# Side-chain edits in an antibody Fv against an alphaproteobacterial antitoxin

The target is an antitoxin from Alphaproteobacteria: MALDPEEFVTLTDHGSMKLRAAVSRAMTLLPKERKRTTIVREGEPAILNFDQIKNLAAQWNERLVPID

The starting Fv, numbered sequentially along each chain, is: VH: EVQLVQSGAEVKKPGSSVKVSCKASGGTFSNYNVSWVRQAPGQGLEWMGVIAPSSGRYNYAQKFQGRVTITADESTSTAYMELSSLRSEDTAVYYCARLGKAELYFDSWGQGTLVTVSS VL: NFMLTQPHSVSESPGKTVTISCTRSSGDSGNFIVQWYQQRPGSAPTTVIYDVELRPSGVPDRFSGSIDSSSNSASLTISGLKTEDEADYYCQSTDELKRFMVFGGGTKLTVL

Structure prediction before any mutation:
Amino acid sequence: MALDPEEFVTLTDHGSMKLRAAVSRAMTLLPKERKRTTIVREGEPAILNFDQIKNLAAQWNERLVPID
Amino acid sequence: EVQLVQSGAEVKKPGSSVKVSCKASGGTFSNYNVSWVRQAPGQGLEWMGVIAPSSGRYNYAQKFQGRVTITADESTSTAYMELSSLRSEDTAVYYCARLGKAELYFDSWGQGTLVTVSS
Amino acid sequence: NFMLTQPHSVSESPGKTVTISCTRSSGDSGNFIVQWYQQRPGSAPTTVIYDVELRPSGVPDRFSGSIDSSSNSASLTISGLKTEDEADYYCQSTDELKRFMVFGGGTKLTVL
Repeated sequence: MALDPEEFVTLTDHGSMKLRAAVSRAMTLLPKERKRTTIVREGEPAILNFDQIKNLAAQWNERLVPID
Repeated sequence: EVQLVQSGAEVKKPGSSVKVSCKASGGTFSNYNVSWVRQAPGQGLEWMGVIAPSSGRYNYAQKFQGRVTITADESTSTAYMELSSLRSEDTAVYYCARLGKAELYFDSWGQGTLVTVSS
Repeated sequence: NFMLTQPHSVSESPGKTVTISCTRSSGDSGNFIVQWYQQRPGSAPTTVIYDVELRPSGVPDRFSGSIDSSSNSASLTISGLKTEDEADYYCQSTDELKRFMVFGGGTKLTVL
């Protein structure tokens, strides 16, 4: 299932933002915070754990390079 | 286990260009970014830039803007770094290094390519 | 762009503990996510610490990393020093907003 990077989601303890931004911010969190970090969204899956967040970051391959 | 194999050492004159290749063996660059890092003799590591081979998007360190070109060919799992207008202070070992898929650390380094710039 | 400052050299005796510092200059206030690399003469660097405190497989637990956000600094600590730990050590970090990487100037560790 392809997720929409532009949908609004909640990054737990960090508020509402676009999914792309939530994934990027989660990857900058300190290691001790990561295991309890989730993204909550309206569709399926409703909750993304850190392993799923990490896989999205890898799939989008946007670190250090321009997005657009 | 991936290995990064770089092209051989080069001797260049000032004002010329050099192009170093970096080929992934036993793996791929798929969803990995490739960075170039150089080290002048007796000096530290200096980041030059990065490319995402799957998209061709790149970013360069400010010091090298206008002189460096980083490219990649995902079909051959090969990245390239070209440095133009060479000067003697460009004498260095040039490394390619693969970033982890999501992490910002280098999980594989090439063996290094010595580029010597002398008249 | 920010800079990372390391001491030029440190030394300590076998079996003892050494700490190598890495201080980020003023700039973007994001989390200080630091990697540490070891480089022996004539070899490519290898990672000993990533994401502040994590060790790649095969790196002994006597290597540890930490940060102090209030002083914008990171530390690599090597306990139970062995002669094979003699090498150059580099810290590295990234500015995600400006999309660049920075290496520290490097620290030569001598084990006497």

All structures are predicted, and every effect comes from comparing modelled interfaces rather than from measurement.

## Trial 1: VL I33L

Introduced into the starting design, VL I33L produces a predicted gain in binding. The isoleucine, in CDR-L1, rests against target L30. Leucine keeps that contact and also reaches target T28, while elsewhere VH R57 loses a hydrogen bond to the backbone of target I67.

The two side chains are equal in size, but leucine branches one carbon farther from the backbone, a shape that probably fits this patch better. The edit is carried forward.

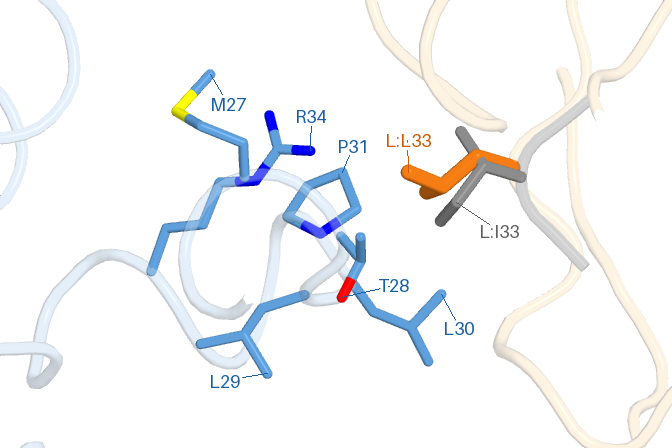
VL I33L near target T28, L30 and P31, with the old side chain in gray, the new one in orange and target residues in blue. Throughout, dashed lines are the polar contacts of just the one model drawn; only those that persist from model to model count as bonds in the text.

## Trial 2: VL D51Q

In silico, VL D51Q should lower affinity sharply relative to the best design so far. The aspartate, in CDR-L2, lies against target R34 and forms a salt bridge with it, whereas glutamine offers only a hydrogen bond. Across the interface, VH R57 gains a salt bridge with target E62, and VH N33 loses its hydrogen bond to target N61.

The likeliest cause of so large a loss is that a neutral amide cannot balance the arginine's charge, although the distant changes may contribute. VL D51 stays.

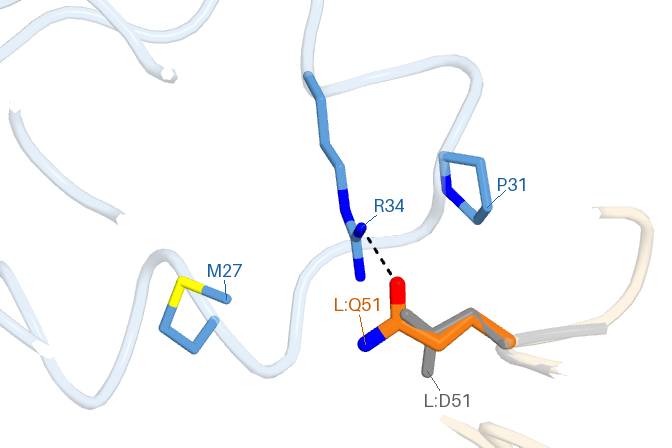
VL D51Q with target M27, P31 and R34.

## Trial 3: VL F100Y

VL F100Y is expected to leave binding about as it is. This CDR-L3 phenylalanine only grazes target L64, and tyrosine makes no lasting contact with the target. The added hydroxyl apparently finds no partner there, and the edit is not kept.

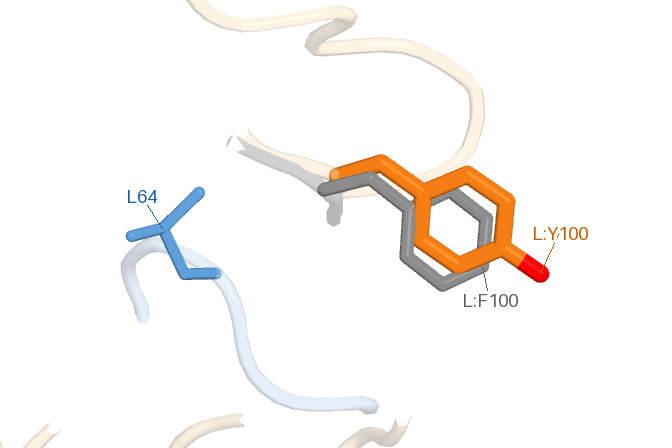
VL F100Y with target L64.

## Trial 4: VH R57K

Made in the best design so far, VH R57K brings a computed gain in binding. The arginine, in CDR-H2, donates a hydrogen bond to the backbone of target N61 and lies along target V65 and I67. Lysine gives up that bond and settles against target V65, P66 and D68, at the end of the chain.

Lysine keeps a positive charge near the acidic terminus, and its slimmer side chain may follow this tail more easily. The contacts alone do not establish why it comes out ahead. The edit is carried forward with VL I33L.

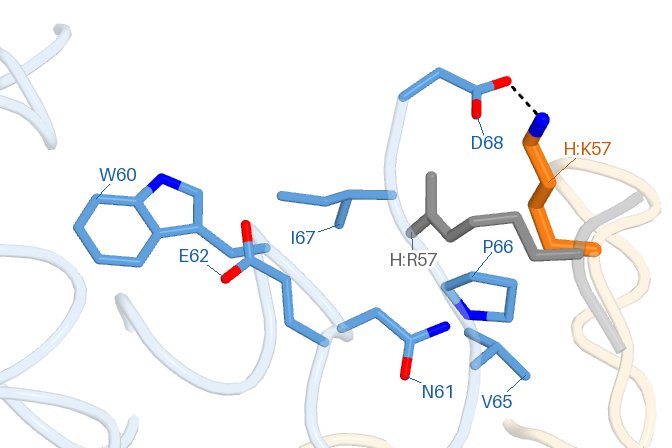
VH R57K with target N61 and the stretch from V65 to D68.

## Trial 5: VH A52I

In the model, VH A52I should not appreciably alter affinity. The CDR-H2 alanine touches target V65. Isoleucine touches both V65 and N61 of the target, and VL R99 picks up a contact with target I67.

There is room for the larger residue, but the extra contact brings no evident benefit, perhaps because a hydrocarbon has little to offer a polar asparagine. Alanine is retained.

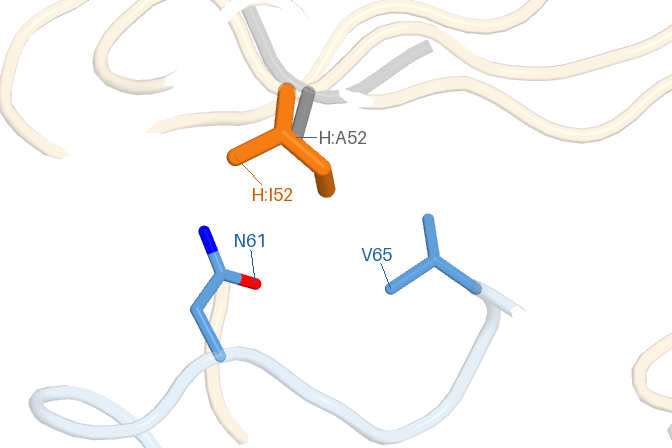
VH A52I with target N61 and V65.

## Trial 6: VL R99K

VL R99K is expected to weaken binding. From CDR-L3, the arginine forms hydrogen bonds to the backbone of target E62 and V65 and runs alongside target R63, L64 and V65. Lysine keeps only the contact with L64.

Since the charge is unchanged, the loss probably reflects geometry. The broad, flat guanidinium group can bridge separate backbone carbonyls and cover the loop between them, which a single amino group does less readily. The arginine stays.

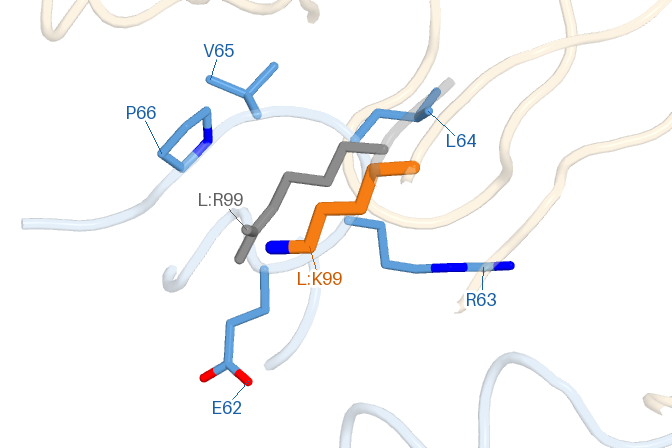
VL R99K with the target loop from E62 to P66.

## Trial 7: VH A102Y

Placed in the best design so far, VH A102Y produces a predicted loss in binding. This CDR-H3 alanine sits against the helical target residues K54 and A58, and its backbone forms a hydrogen bond with target R63. Tyrosine preserves all of this and adds contact and a hydrogen bond with target N55, while VL R99 gains contact with target I67.

These added contacts do not explain the loss. One possibility is that a bulky ring is costly to accommodate so close to the helix. The edit is set aside.

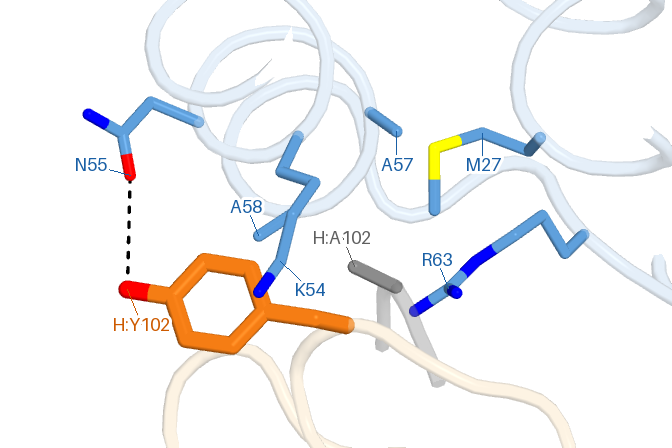
VH A102Y with target K54, N55, A58 and R63.

## Trial 8: VL F100Q

In silico, VL F100Q should raise affinity for the target. Neither the phenylalanine nor the glutamine holds a steady contact with the target, so direct recognition does not account for the gain.

Replacing an aromatic ring with a flexible polar group might help CDR-L3 position its neighbouring residues. That would fit the neutral result with tyrosine, which keeps the ring, but it remains conjecture. The edit joins VL I33L and VH R57K in the best design so far.

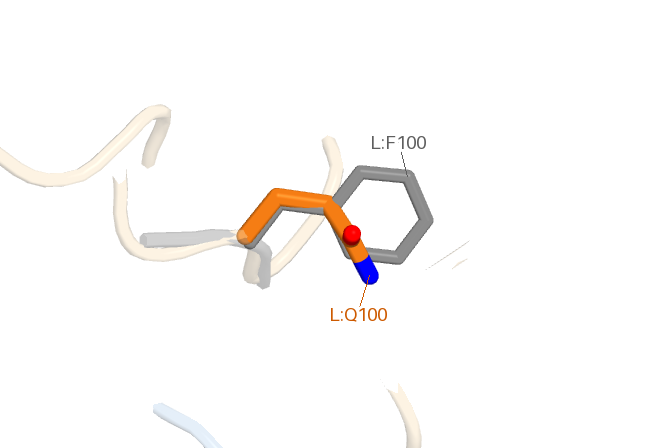
VL F100Q, with no target residue close enough to be drawn.

## Trial 9: VH K57R

Restoring arginine by VH K57R is expected to leave binding essentially unchanged. In the current model, the lysine lies along target V65, I67 and D68 and forms a hydrogen bond to the I67 backbone. Arginine still touches V65 and I67 but bonds instead to the backbone of target W60, N61, V65 and P66. Nearby, VH N59 gains contact with target P66 and VH A102 with target A57, while VL R99 shifts its packing from target V65 to P66.

The richer hydrogen bonding yields no net advantage. The earlier preference for lysine does not reappear with VL Q100 present, so it may depend on context and should be read cautiously. Lysine is retained.

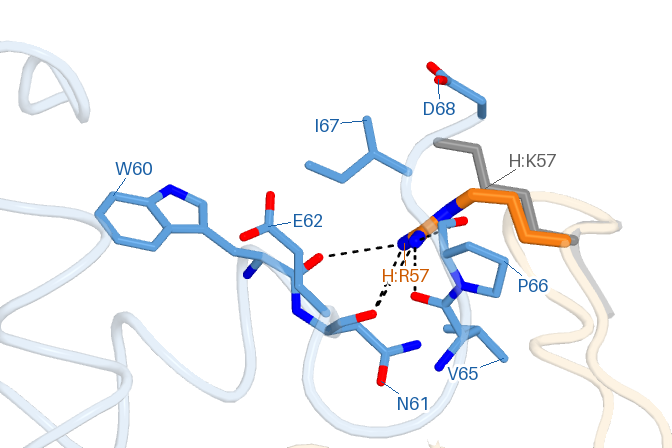
VH K57R with target W60, N61 and the stretch from V65 to D68.

## Trial 10: VH N33L

Introduced into the best design so far, VH N33L leads to a modelled loss in binding. The CDR-H1 asparagine forms a hydrogen bond with target N61. Leucine cannot make that bond and leans on target L64 instead. VH L99 loses its own contact with L64, and VH A102 gains one with target A57.

The edit appears to trade a specific polar interaction for a hydrophobic contact that another residue already supplies. It is not kept.

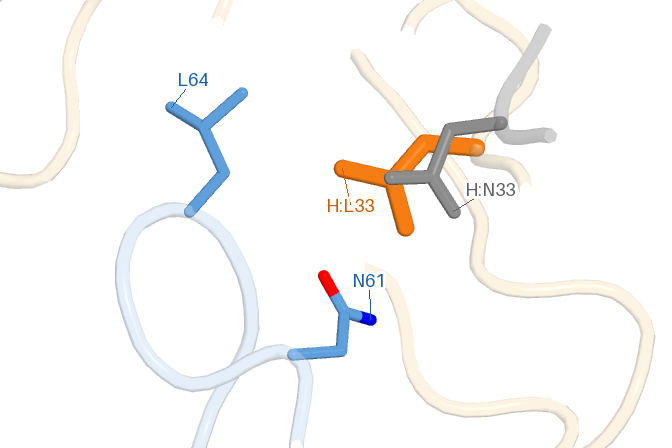
VH N33L with target N61 and L64.

## Trial 11: VH N59S

By computation, VH N59S should make little difference to affinity. Both asparagine and serine at this CDR-H2 position form a hydrogen bond to the backbone of target L64, although with serine VH V50 no longer touches that leucine. Keeping the bond seems to matter more than the length of the side chain that provides it. Asparagine remains.

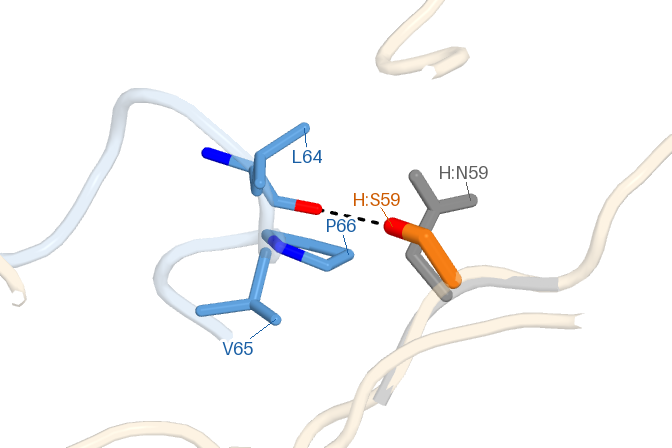
VH N59S with target L64, V65 and P66.

## Trial 12: VH N33Y

VH N33Y is predicted to weaken binding. The hydrogen bond to target N61 disappears, and tyrosine instead bonds to the backbone of target R63 and L64 and rests on L64 and V65. VH K57 gains a salt bridge with target D68, and VH A102 reaches target A57. Meanwhile VH K101 loses contact with target A58, and VL R99 loses its bond to the backbone of target E62.

Both replacements at VH 33 abandon target N61 and disturb other contacts, which suggests that the site suits a compact polar residue. VH N33 stays.

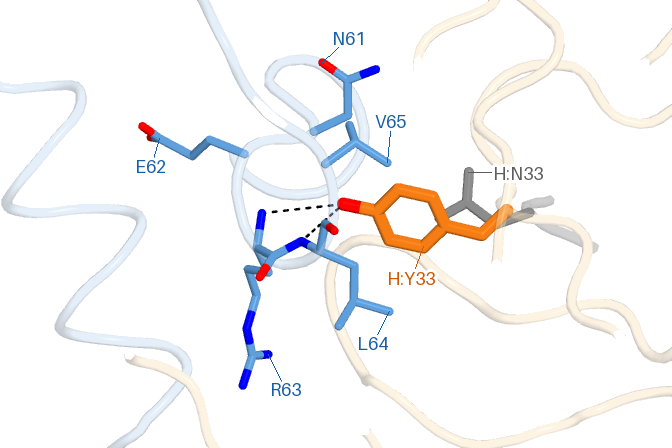
VH N33Y with the target loop from N61 to V65.

## Trial 13: VH Y58M

In the best design so far, VH Y58M produces no net change in predicted binding. Tyrosine and methionine alike only brush target V65 and P66. Although its CDR-H2 neighbours both engage the target, this side chain seems to contribute little, and the edit is not adopted.

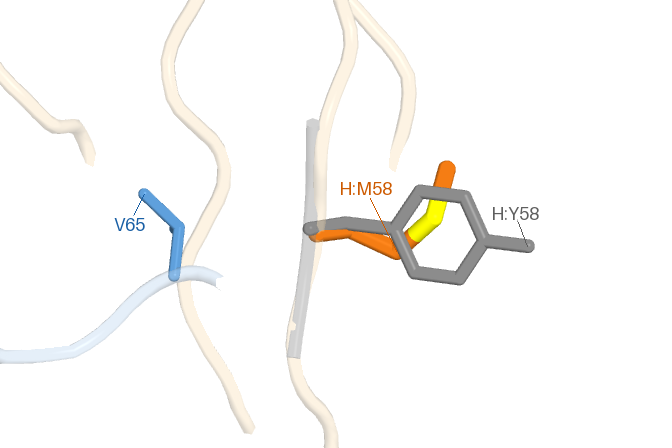
VH Y58M with target V65.

## Trial 14: VL R99Y

In silico, VL R99Y should leave affinity much the same. Tyrosine forfeits the arginine's hydrogen bonds to the backbone of target E62 and V65. It still covers target R63 and L64, and it meets P66 in place of V65. VH N59 also gains contact with target P66, while VH L99 and VH L104 lose theirs with target L64.

Lysine loses the same hydrogen bonds and fares worse, so those bonds alone cannot explain this position. Arginine and tyrosine share a broad, flat group, and coverage of the loop may be what lysine lacks. Arginine is retained.

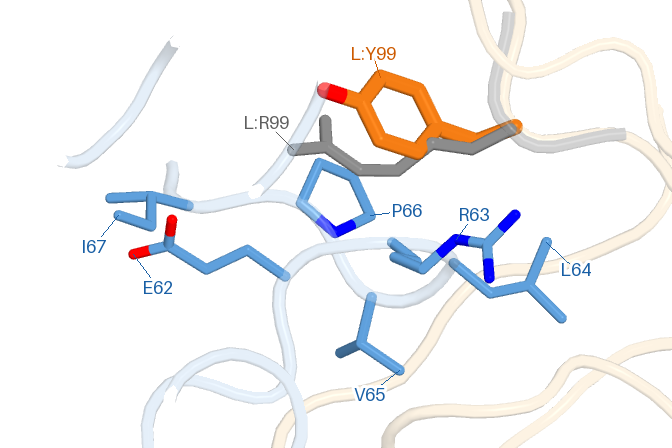
VL R99Y with the target loop from E62 to I67.

## Trial 15: VH K101L

VH K101L is expected to leave binding roughly as it stands. In CDR-H3, lysine and leucine both lie against target A58 and N61. The lysine probably acts through its hydrocarbon stem rather than its charge, which would let leucine stand in for it. The edit is not carried forward.

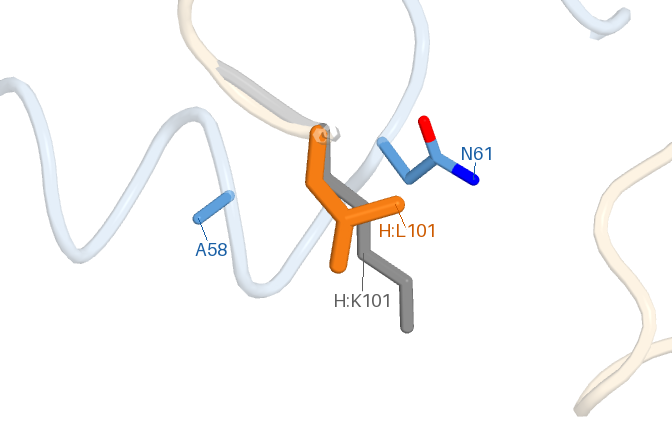
VH K101L with target A58 and N61.

## The design with VL I33L, VH R57K and VL F100Q

The best design overall is the one from trial 8: VH: EVQLVQSGAEVKKPGSSVKVSCKASGGTFSNYNVSWVRQAPGQGLEWMGVIAPSSGKYNYAQKFQGRVTITADESTSTAYMELSSLRSEDTAVYYCARLGKAELYFDSWGQGTLVTVSS VL: NFMLTQPHSVSESPGKTVTISCTRSSGDSGNFLVQWYQQRPGSAPTTVIYDVELRPSGVPDRFSGSIDSSSNSASLTISGLKTEDEADYYCQSTDELKRQMVFGGGTKLTVL

It is predicted to bind far better than the starting design, and its interface is modelled with confidence.

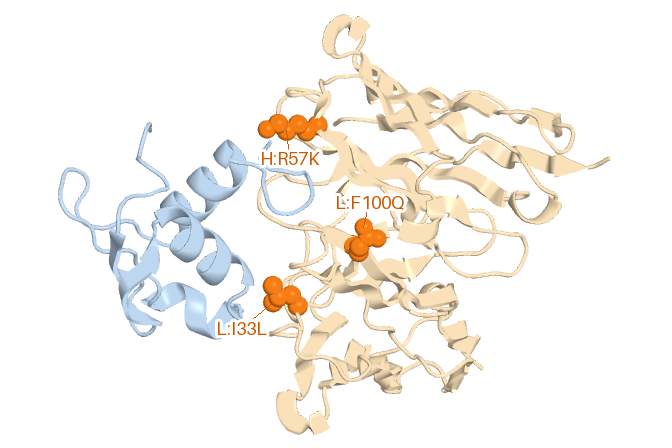
The whole final complex, with the target in pale blue, the binder in pale orange and the side chains that differ from the start as orange spheres.

## What the target wants from a binder

The predictions favor a binder that engages two regions. On the target stretch from T28 to R34, they favor a negative charge at VL 51 opposite R34, and leucine over isoleucine at VL 33 against T28 and L30. VL N31 bonds to the backbone of target T28, and VL V52, E53 and L54 gather around target P31, though these positions were not varied.

The second region runs from the helix at target K54 to the terminal D68. Target L64 is surrounded by VH V50, L99 and L104 and VL R99 and M101, while VH E103 and VL E96 form salt bridges with target K54 and R63 respectively. Here the predictions favor a compact hydrogen-bonding residue at VH 33, a small residue at VH 102, and a broad arginine or tyrosine at VL 99. Either asparagine or serine serves at VH 59. At VH 57, lysine does at least as well as arginine, and just off the interface glutamine is preferred to an aromatic ring at VL 100.

The change most strongly disfavored is neutralizing VL D51. The predictions also argue against bulky residues at VH 33 and VH 102 and against lysine at VL 99. Additional contacts are not enough to improve predicted binding, and an edit that preserves charge can still lose the shape that a site needs.